The target was a bacterial rhodanese.

Target sequence: MEILTSKQMVALAKQDIQEVDVNKANEMIKDSKTLIVDVREPGEFAEGHIAGAVNVPRGVLEFKLDPENSKELEHLQKKDLPMLVYCRSGSRSALAVQSIQKLGYSLAVSMIGGMEQWSKDGLPATCK

Starting nanobody, numbered sequentially rather than by an antibody scheme: EVQLVESGGGLVQAGGSLRLSCVASGITFSGGYTAWYRQPPGNERDWVATIFDDLTAYADSVKGRFTVSRDNAKNTLYLQMNSLEPEDTATYYCWDYRNNIWGQGTLVTVSS

This is the structural model for those sequences.
């Protein structure tokens, strides 16, 4: 088994998933029933996030999105809807999407550049 | 005027196949989220399949039997239905999320 760095693990995840840039992500959230999942830590979320996002930290994501394990987030457990998954820069969300595809979230995509690129492009964020 | 028109429904024996079409006018399907739903007699509308860009997802009850696809040049959404069962009897609707519009539906009856 080849030992990988974290960057190599992310690069491999990106080969297995679909990614969208921030412009496509912005269209997804305006024009669809897109579920928005912020996999950053709660402190990051509290300082600014995409309106409508639910904070589900990467470390618990698979358990919160598994209906066999939890009913807390039933509104996110919708496999018929697109899901936009993002983090600070796109690395954690790439790993997250690779993982939850195995739970049946076939319409999940990772946002390239994460909240950093979102903010850099002047797209709206909220603390609520 | 924005409109979705389904076609291809009909009566088919169990084990048979049908291909449904949904033609859009006034909008384009490319780059969007579109789906098939079905309403069995006397029941609520149930999700069948979704296509979003290159991604597809299917309800468990149809997985492996149904295939959703899109022809952007013809602005048409398709649902290929194989190995049909009587429980697949329903009116099938296409839906476009961006414009929040439904077609009028096409009836599929699967006889045993």
């Amino acid at each position: 088994m080849e030992i990988l760095t974290s960057k190599q693990m992310v690069a491999l995840a990106k080969q297995d998933i679909q990614e969208v840039d921030v412009n496509k992500a912005n269209e997804m959230i305006k024009d669809s029933k897109t579920l928005i999942v912020d996999v950053r830590e709660p402190g990051e979320f509290a300082e600014g996030h995409i309106a409508g996002a639910v904070n589900v930290p990467r470390g618990v994501l698979e358990f919160k999105l598994d209906p066999e394990n939890s009913k807390e987030l039933e509104h996110l457990q919708k496999k018929d809807l697109p899901m936009l998954v993002y983090c600070r820069s796109g690395s954690r969300s790439a790993l997250a999407v690779q993982s939850i595809q195995k739970l049946g979230y076939s319409l999940a995509v990772s946002m390239i550049g994460g909240m950093e690129q979102w903010s850099k492009d002047g797209l709206p964020a909220t603390c609520k | 005027e924005v409109q979705l028109v389904e076609s291809g429904g009909g009566l088919v024996q169990a084990g048979g196949s049908l291909r449904l079409s949904c033609v859009a006018s006034g909008i384009t399907f490319s780059g969007g989220y579109t789906a098939w739903y079905r309403q069995p007699p006397g029941n609520e509308r149930d999700w069948v399949a979704t296509i979003f860009d290159d991604l597809t997802a299917y309800a468990d009850s149809v997985k492996g039997r149904f295939t959703v696809s899109r022809d952007n040049a013809k602005n048409t959404l398709y649902l290929q239905m194989n190995s049909l069962e009587p429980e697949d009897t329903a009116t099938y609707y296409c839906w476009d999320y961006r414009n929040n519009i439904w077609g009028q539906g096409t009836l599929v009856t699967v006889s045993s």

All structures and binding outcomes described here were computed predictions, not measurements.

The first trial put serine in place of Asp53 in the nanobody's CDR2 loop, where the aspartate formed a salt bridge with the target's Lys24. According to the prediction, the mutation made the binder worse at holding the target. No reliable bound structure emerged, but a neutral serine would presumably have given up the attraction to the lysine. The starting nanobody remained the parent sequence, the best design so far and the basis for the next mutation.

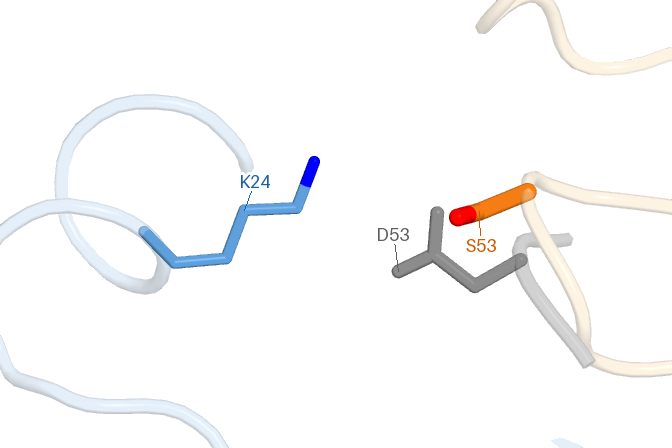
Serine (orange) in place of the binder's Asp53 (gray), with the target's Lys24 in blue. Throughout, dashed lines are the polar contacts of just the one model drawn; a bond that most other predictions lack is treated as absent in the text.

Trial 2 moved to CDR3, with threonine in place of Arg98, which rested against the target's Asp31. With threonine there, predicted binding fell. The variant's contacts were uncertain, though trading a long, positive side chain for a short, neutral one may have cost a favorable interaction with the aspartate.

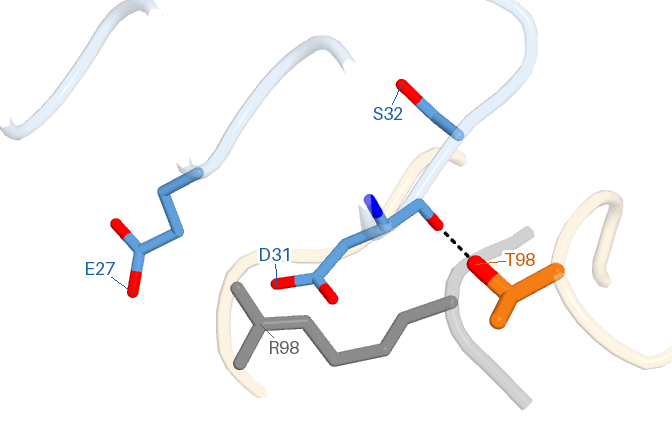
Threonine in place of Arg98, shown with the target's Glu27, Asp31 and Ser32.

Trial 3 tested glutamine in place of Arg98, again beside the target's Asp31. The prediction flagged this variant as probably looser than the parent sequence. It could not be placed on the target with confidence. Glutamine kept much of arginine's length and could still donate hydrogen bonds, which pointed toward the missing charge as a cause.

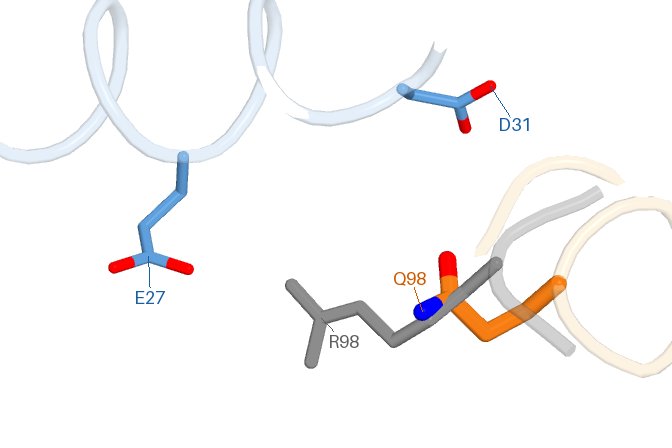
Glutamine in place of Arg98, shown with the target's Glu27 and Asp31.

Trial 4 put isoleucine in place of Tyr33 in CDR1. The tyrosine hydrogen-bonded to the backbone of the target's Asp80 and lay against Leu81 and Pro82. In the model, the mutation made the nanobody better at holding the target. Isoleucine kept only the contact with Pro82, so the contacts alone did not explain the gain. Perhaps a compact hydrophobic side chain fitted against the proline ring more comfortably. This variant became the parent sequence.

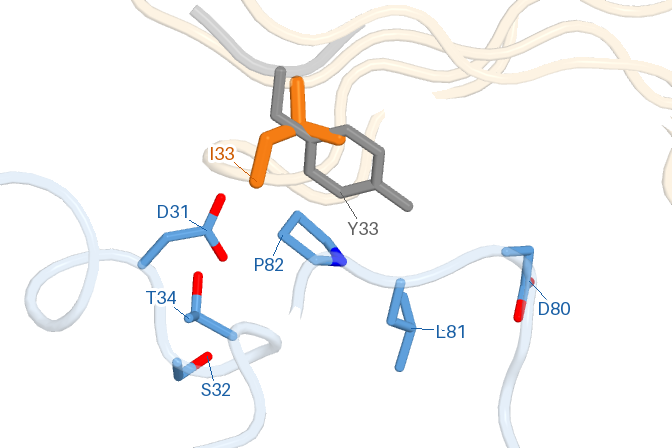
Isoleucine in place of Tyr33, with target residues including Asp80, Leu81 and Pro82.

In trial 5, lysine went in place of Tyr97, a CDR3 residue nestled against the target's Asp31, Lys33, Leu81 and Pro82. With lysine present, computed binding fell sharply. There was no trustworthy structure to inspect, but the mutation likely removed a broad packing surface while bringing a positive charge near the target's Lys33 and its nonpolar neighbors.

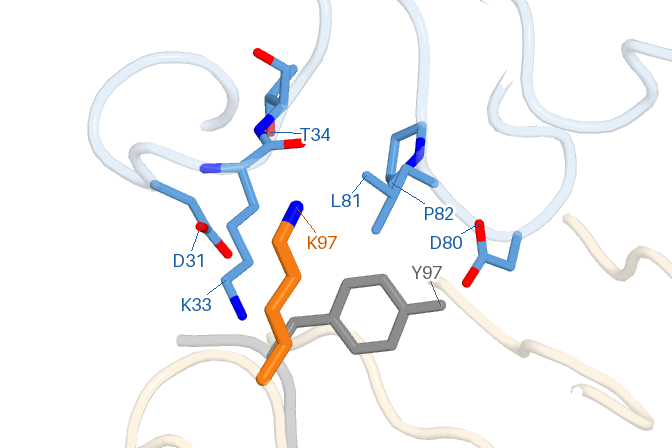
Lysine in place of Tyr97, with target residues including Asp31, Lys33, Leu81 and Pro82.

Trial 6 tried histidine in place of Asp53, the CDR2 salt-bridge partner of the target's Lys24. The model marked it as probably a weaker binder than the parent sequence. Its position on the target was unresolved. Like serine, histidine offered no negative charge, supporting the idea that the ion pair mattered.

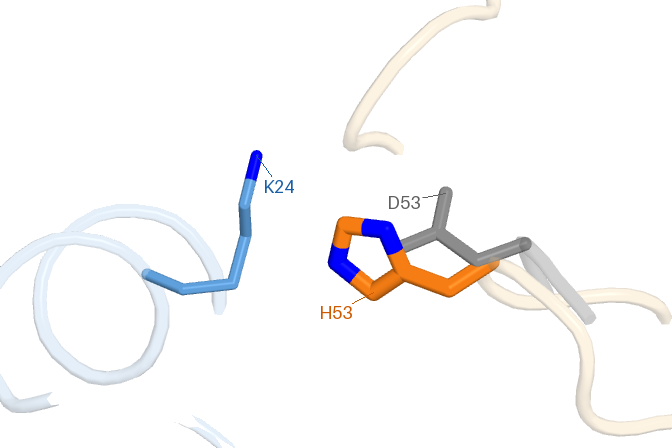
Histidine in place of Asp53, shown with the target's Lys24.

Trial 7 put glycine in place of Leu55, a CDR2 residue that touched the target's Gln18 and Leu107. According to the prediction, this left the binder far worse at holding the target. The model gave no dependable arrangement for the pair. Removing the side chain probably stripped away hydrophobic packing and may also have loosened the loop.

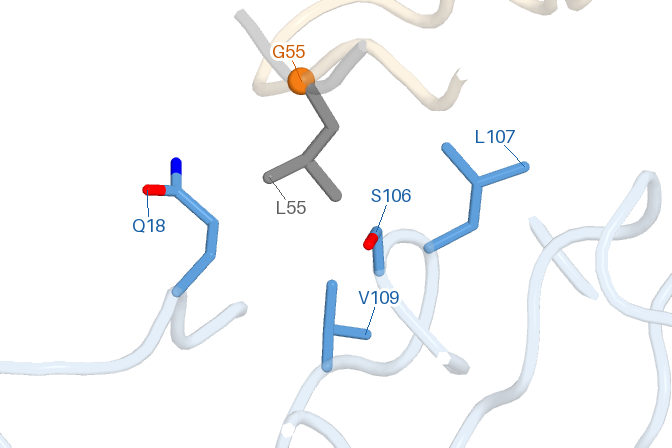
Glycine in place of Leu55, overlaid on the parent's pose, with the target's Gln18, Ser106, Leu107 and Val109.

Trial 8 offered those same target neighbors, Gln18 and Leu107, a tyrosine in place of Leu55. With the aromatic ring installed, expected binding dropped steeply. New contacts could not be assigned reliably. Taken with the glycine result, this suggested a site that needed filling but had limited room for a large ring with a polar tip.

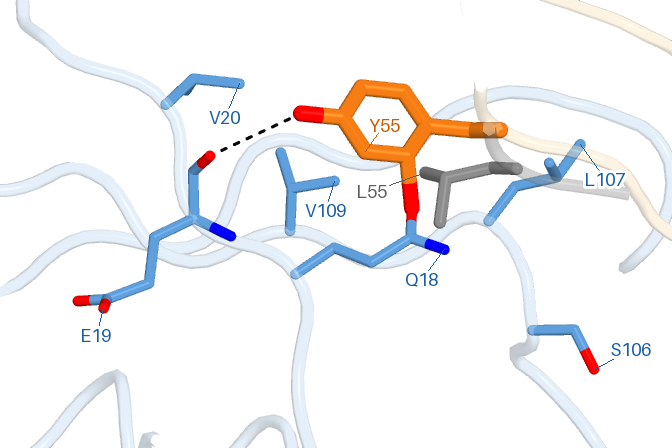
Tyrosine in place of Leu55, with target residues including Gln18, Val20, Leu107 and Val109.

Trial 9 placed lysine in place of Ala57 in CDR2, where the alanine sat against the target's Leu107. The prediction flagged it as probably much looser than the parent sequence. The complex was too uncertain to read, but a long, charged side chain may have crowded a close approach to the leucine.

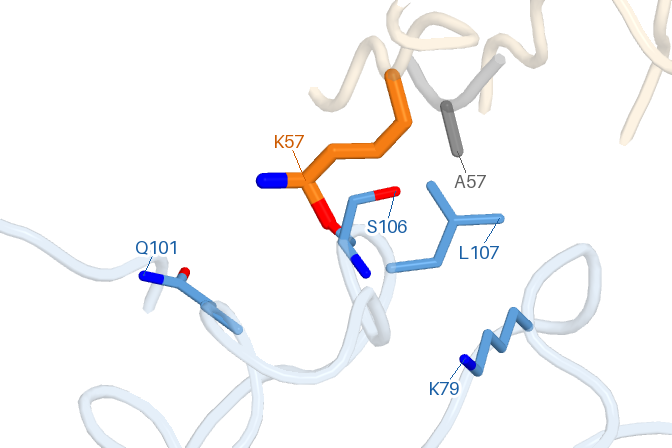
Lysine in place of Ala57, shown with the target's Lys79, Gln101, Ser106 and Leu107.

Trial 10 used tyrosine in place of Ala57, at the same contact with the target's Leu107. The calculation indicated a binder much worse at holding the target. Again no convincing complex appeared. Since an uncharged ring fared poorly too, bulk seemed a likelier problem than charge alone.

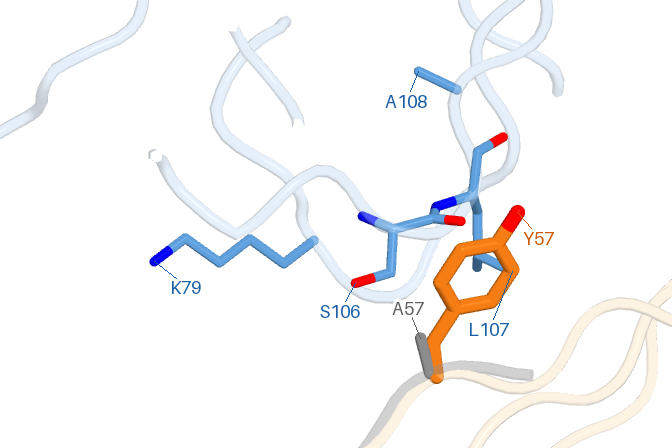
Tyrosine in place of Ala57, overlaid on the parent's pose, with the target's Lys79, Ser106, Leu107 and Ala108.

Trial 11 put isoleucine in place of Leu55, which lay against the target's Gln18 and Leu107. With this isomer in place, modelled binding fell, though less severely than with glycine or tyrosine. Its contacts remained uncertain. Isoleucine matched leucine in size and hydrophobicity but branched closer to the backbone, so shape apparently counted as well.

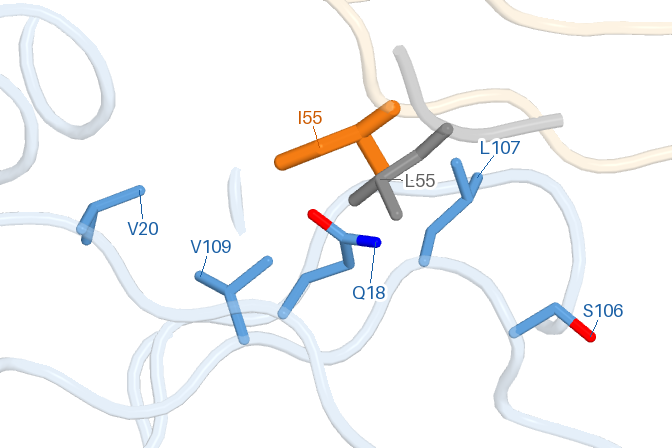
Isoleucine in place of Leu55, with target residues including Gln18, Leu107 and Val109.

Trial 12 introduced glutamate in place of Asn100, a CDR3 residue that only grazed the target's Lys33. The model marked this variant as probably tighter than the parent sequence. Glu100 formed a salt bridge with Lys33, the likeliest source of the gain. Elsewhere, the binder's Ile33 picked up a contact with the target's Asp31 and its Leu55 reached the target's Val109, while its Trp95 lost touch with Lys33. The parent sequence now carried both Ile33 and Glu100.

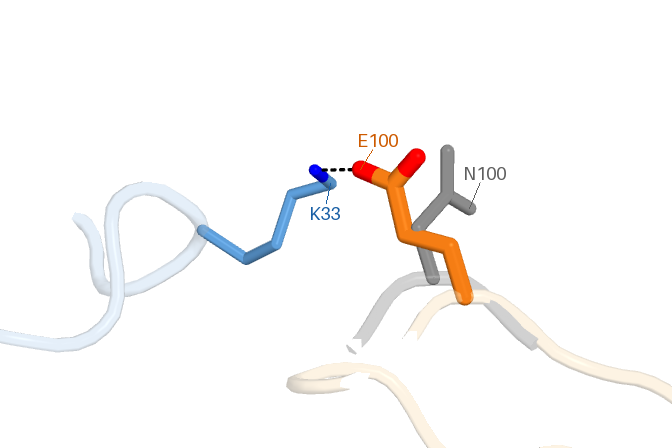
Glutamate in place of Asn100, shown with the target's Lys33.

Trial 13 put valine in place of Thr50 in CDR2. The threonine hydrogen-bonded to the backbone of the target's Asp80 and leaned on Leu107. According to the prediction, the mutation made the binder far worse at holding the target. Valine still touched both residues, but the hydrogen bond was gone, as were the recently gained contacts from the binder's Ile33 and Leu55 to the target's Asp31 and Val109. Because valine essentially swapped a hydroxyl for a methyl group, that hydrogen bond looked like an important anchor.

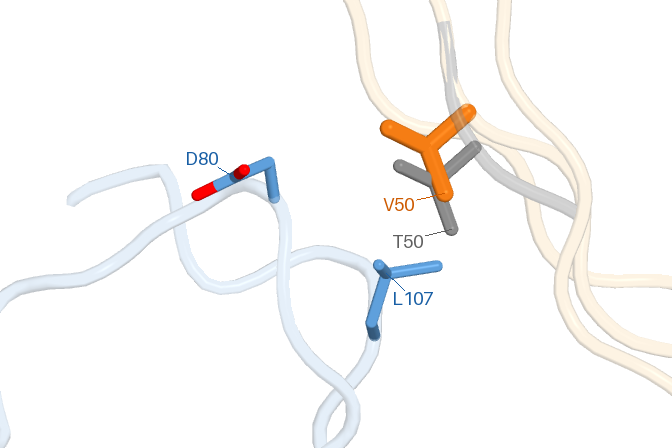
Valine in place of Thr50, shown with the target's Asp80 and Leu107.

Trial 14 tested lysine in place of Thr50, at the same junction with the target's Asp80 backbone and Leu107. With lysine there, predicted binding fell a long way. The model did not settle on a credible bound arrangement. Although lysine could donate hydrogen bonds, it was probably too long to reproduce threonine's short link to the backbone.

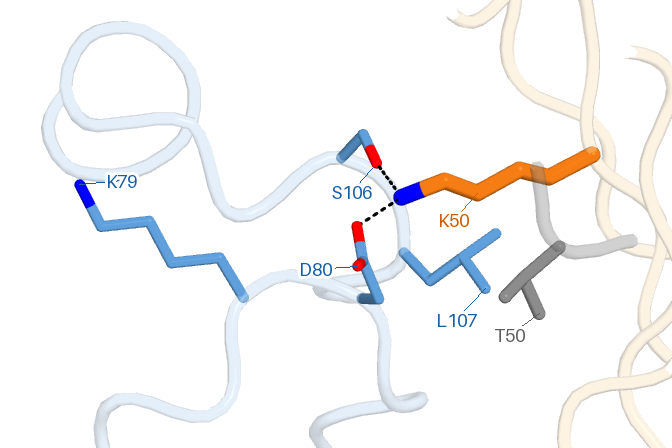
Lysine in place of Thr50, shown with the target's Lys79, Asp80, Ser106 and Leu107.

Trial 15 returned to CDR3 with tyrosine in place of Arg98, which by then made only glancing contact with the target's Asp31. The prediction flagged it as probably far looser than the parent sequence. Tyrosine brushed Asp31 just as lightly, so the contacts did not account for the loss. All three replacements for Arg98 removed a positive charge, hinting at a longer-range electrostatic role, though an effect on loop shape was also possible.

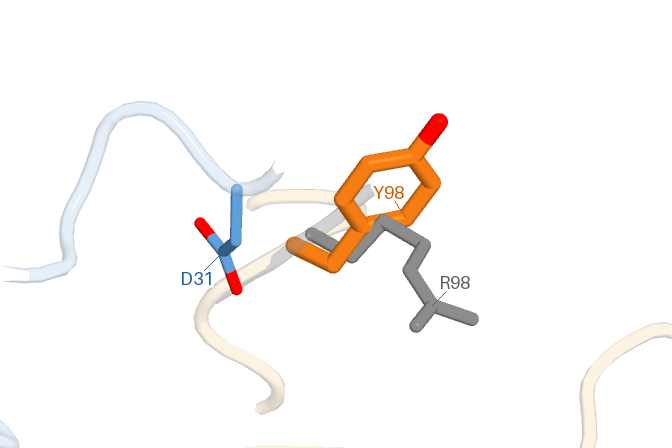
Tyrosine in place of Arg98, shown with the target's Asp31.

Trial 16 put proline in place of Ala57, the CDR2 neighbor of the target's Leu107. In the model, this made the nanobody much worse at holding the target. No firm picture of the interface resulted. Proline's ring may have added unwelcome bulk or forced the backbone into an unsuitable shape.

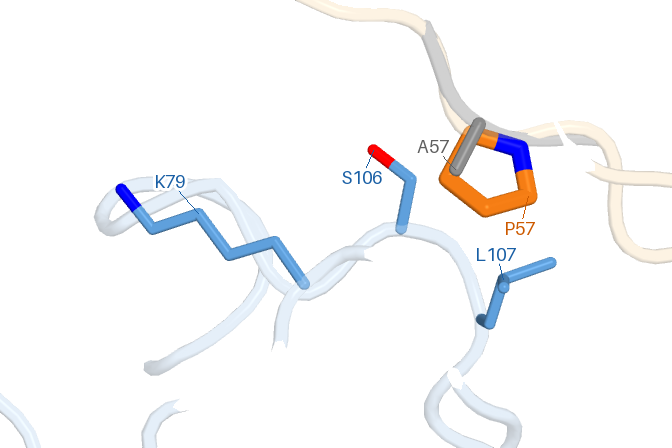
Proline in place of Ala57, overlaid on the parent's pose, with the target's Lys79, Ser106 and Leu107.

Trial 17 put glycine in place of Ala57, removing the methyl group beside the target's Leu107. With glycine in place, predicted binding rose sharply. Gly57 itself only skimmed the target's Ser106 and Leu107, but the binder's neighboring Tyr58 gained a backbone hydrogen bond to Ser106. The binder's Leu55 also exchanged its contact with the target's Gln18 for one with Pro82. Losing the side chain probably let the nanobody's backbone settle closer to the target, consistent with the poor showing of lysine, tyrosine and proline. The mutation was kept.

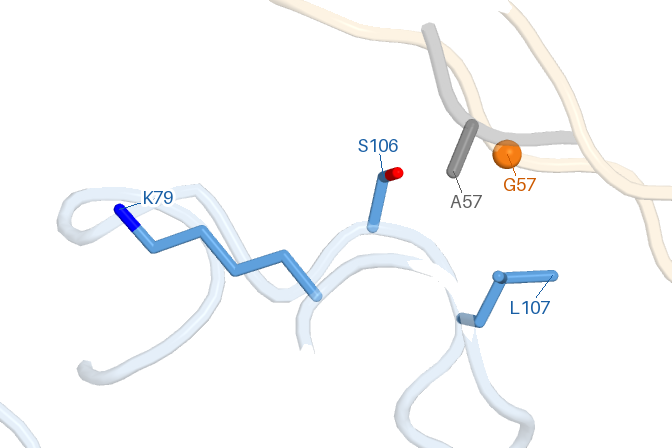
Glycine in place of Ala57, shown with the target's Lys79, Ser106 and Leu107.

The best design overall combined isoleucine in place of Tyr33, glycine in place of Ala57 and glutamate in place of Asn100. It was predicted to bind far better than the starting nanobody, and its interface was modelled with confidence.

Final sequence: EVQLVESGGGLVQAGGSLRLSCVASGITFSGGITAWYRQPPGNERDWVATIFDDLTGYADSVKGRFTVSRDNAKNTLYLQMNSLEPEDTATYYCWDYRNEIWGQGTLVTVSS

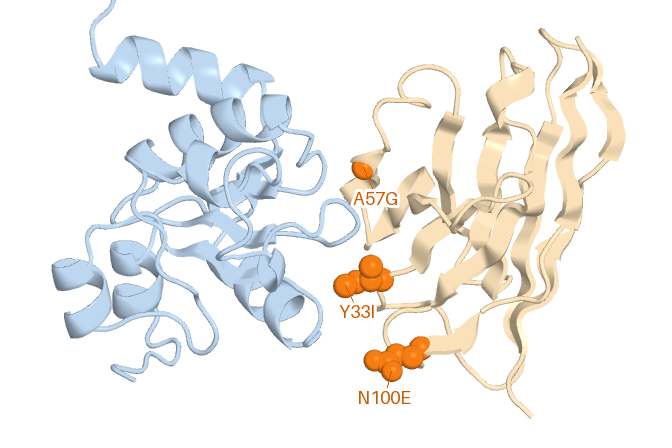
The final complex, with the target in pale blue, the binder in pale orange and the side chains that differ from the start as orange spheres.

For this target, the predictions favored well-fitted hydrophobic contacts around its Pro82 and Leu107. On the binder, that meant a compact isoleucine at position 33, leucine at 55 against the target's Pro82, Leu107 and Val109, and glycine at 57, which apparently made room for Tyr58's backbone hydrogen bond. They also favored threonine at 50, with its hydroxyl bonded to the target's Asp80 backbone, and tyrosine at 97, which ended up hydrogen-bonding to Asp80 and touching Leu81. The binder's Tyr37, Trp47 and Phe52 contributed contacts too, but were never varied.

Around that core, the predictions favored acidic side chains at binder positions 53 and 100, paired with the target's Lys24 and Lys33, and keeping arginine at 98 despite its slight contact. They disfavored anything larger than alanine at 57, a change of size or branching at 55, lysine at 97, and the loss of either the hydroxyl at 50 or the charges at 53 and 98.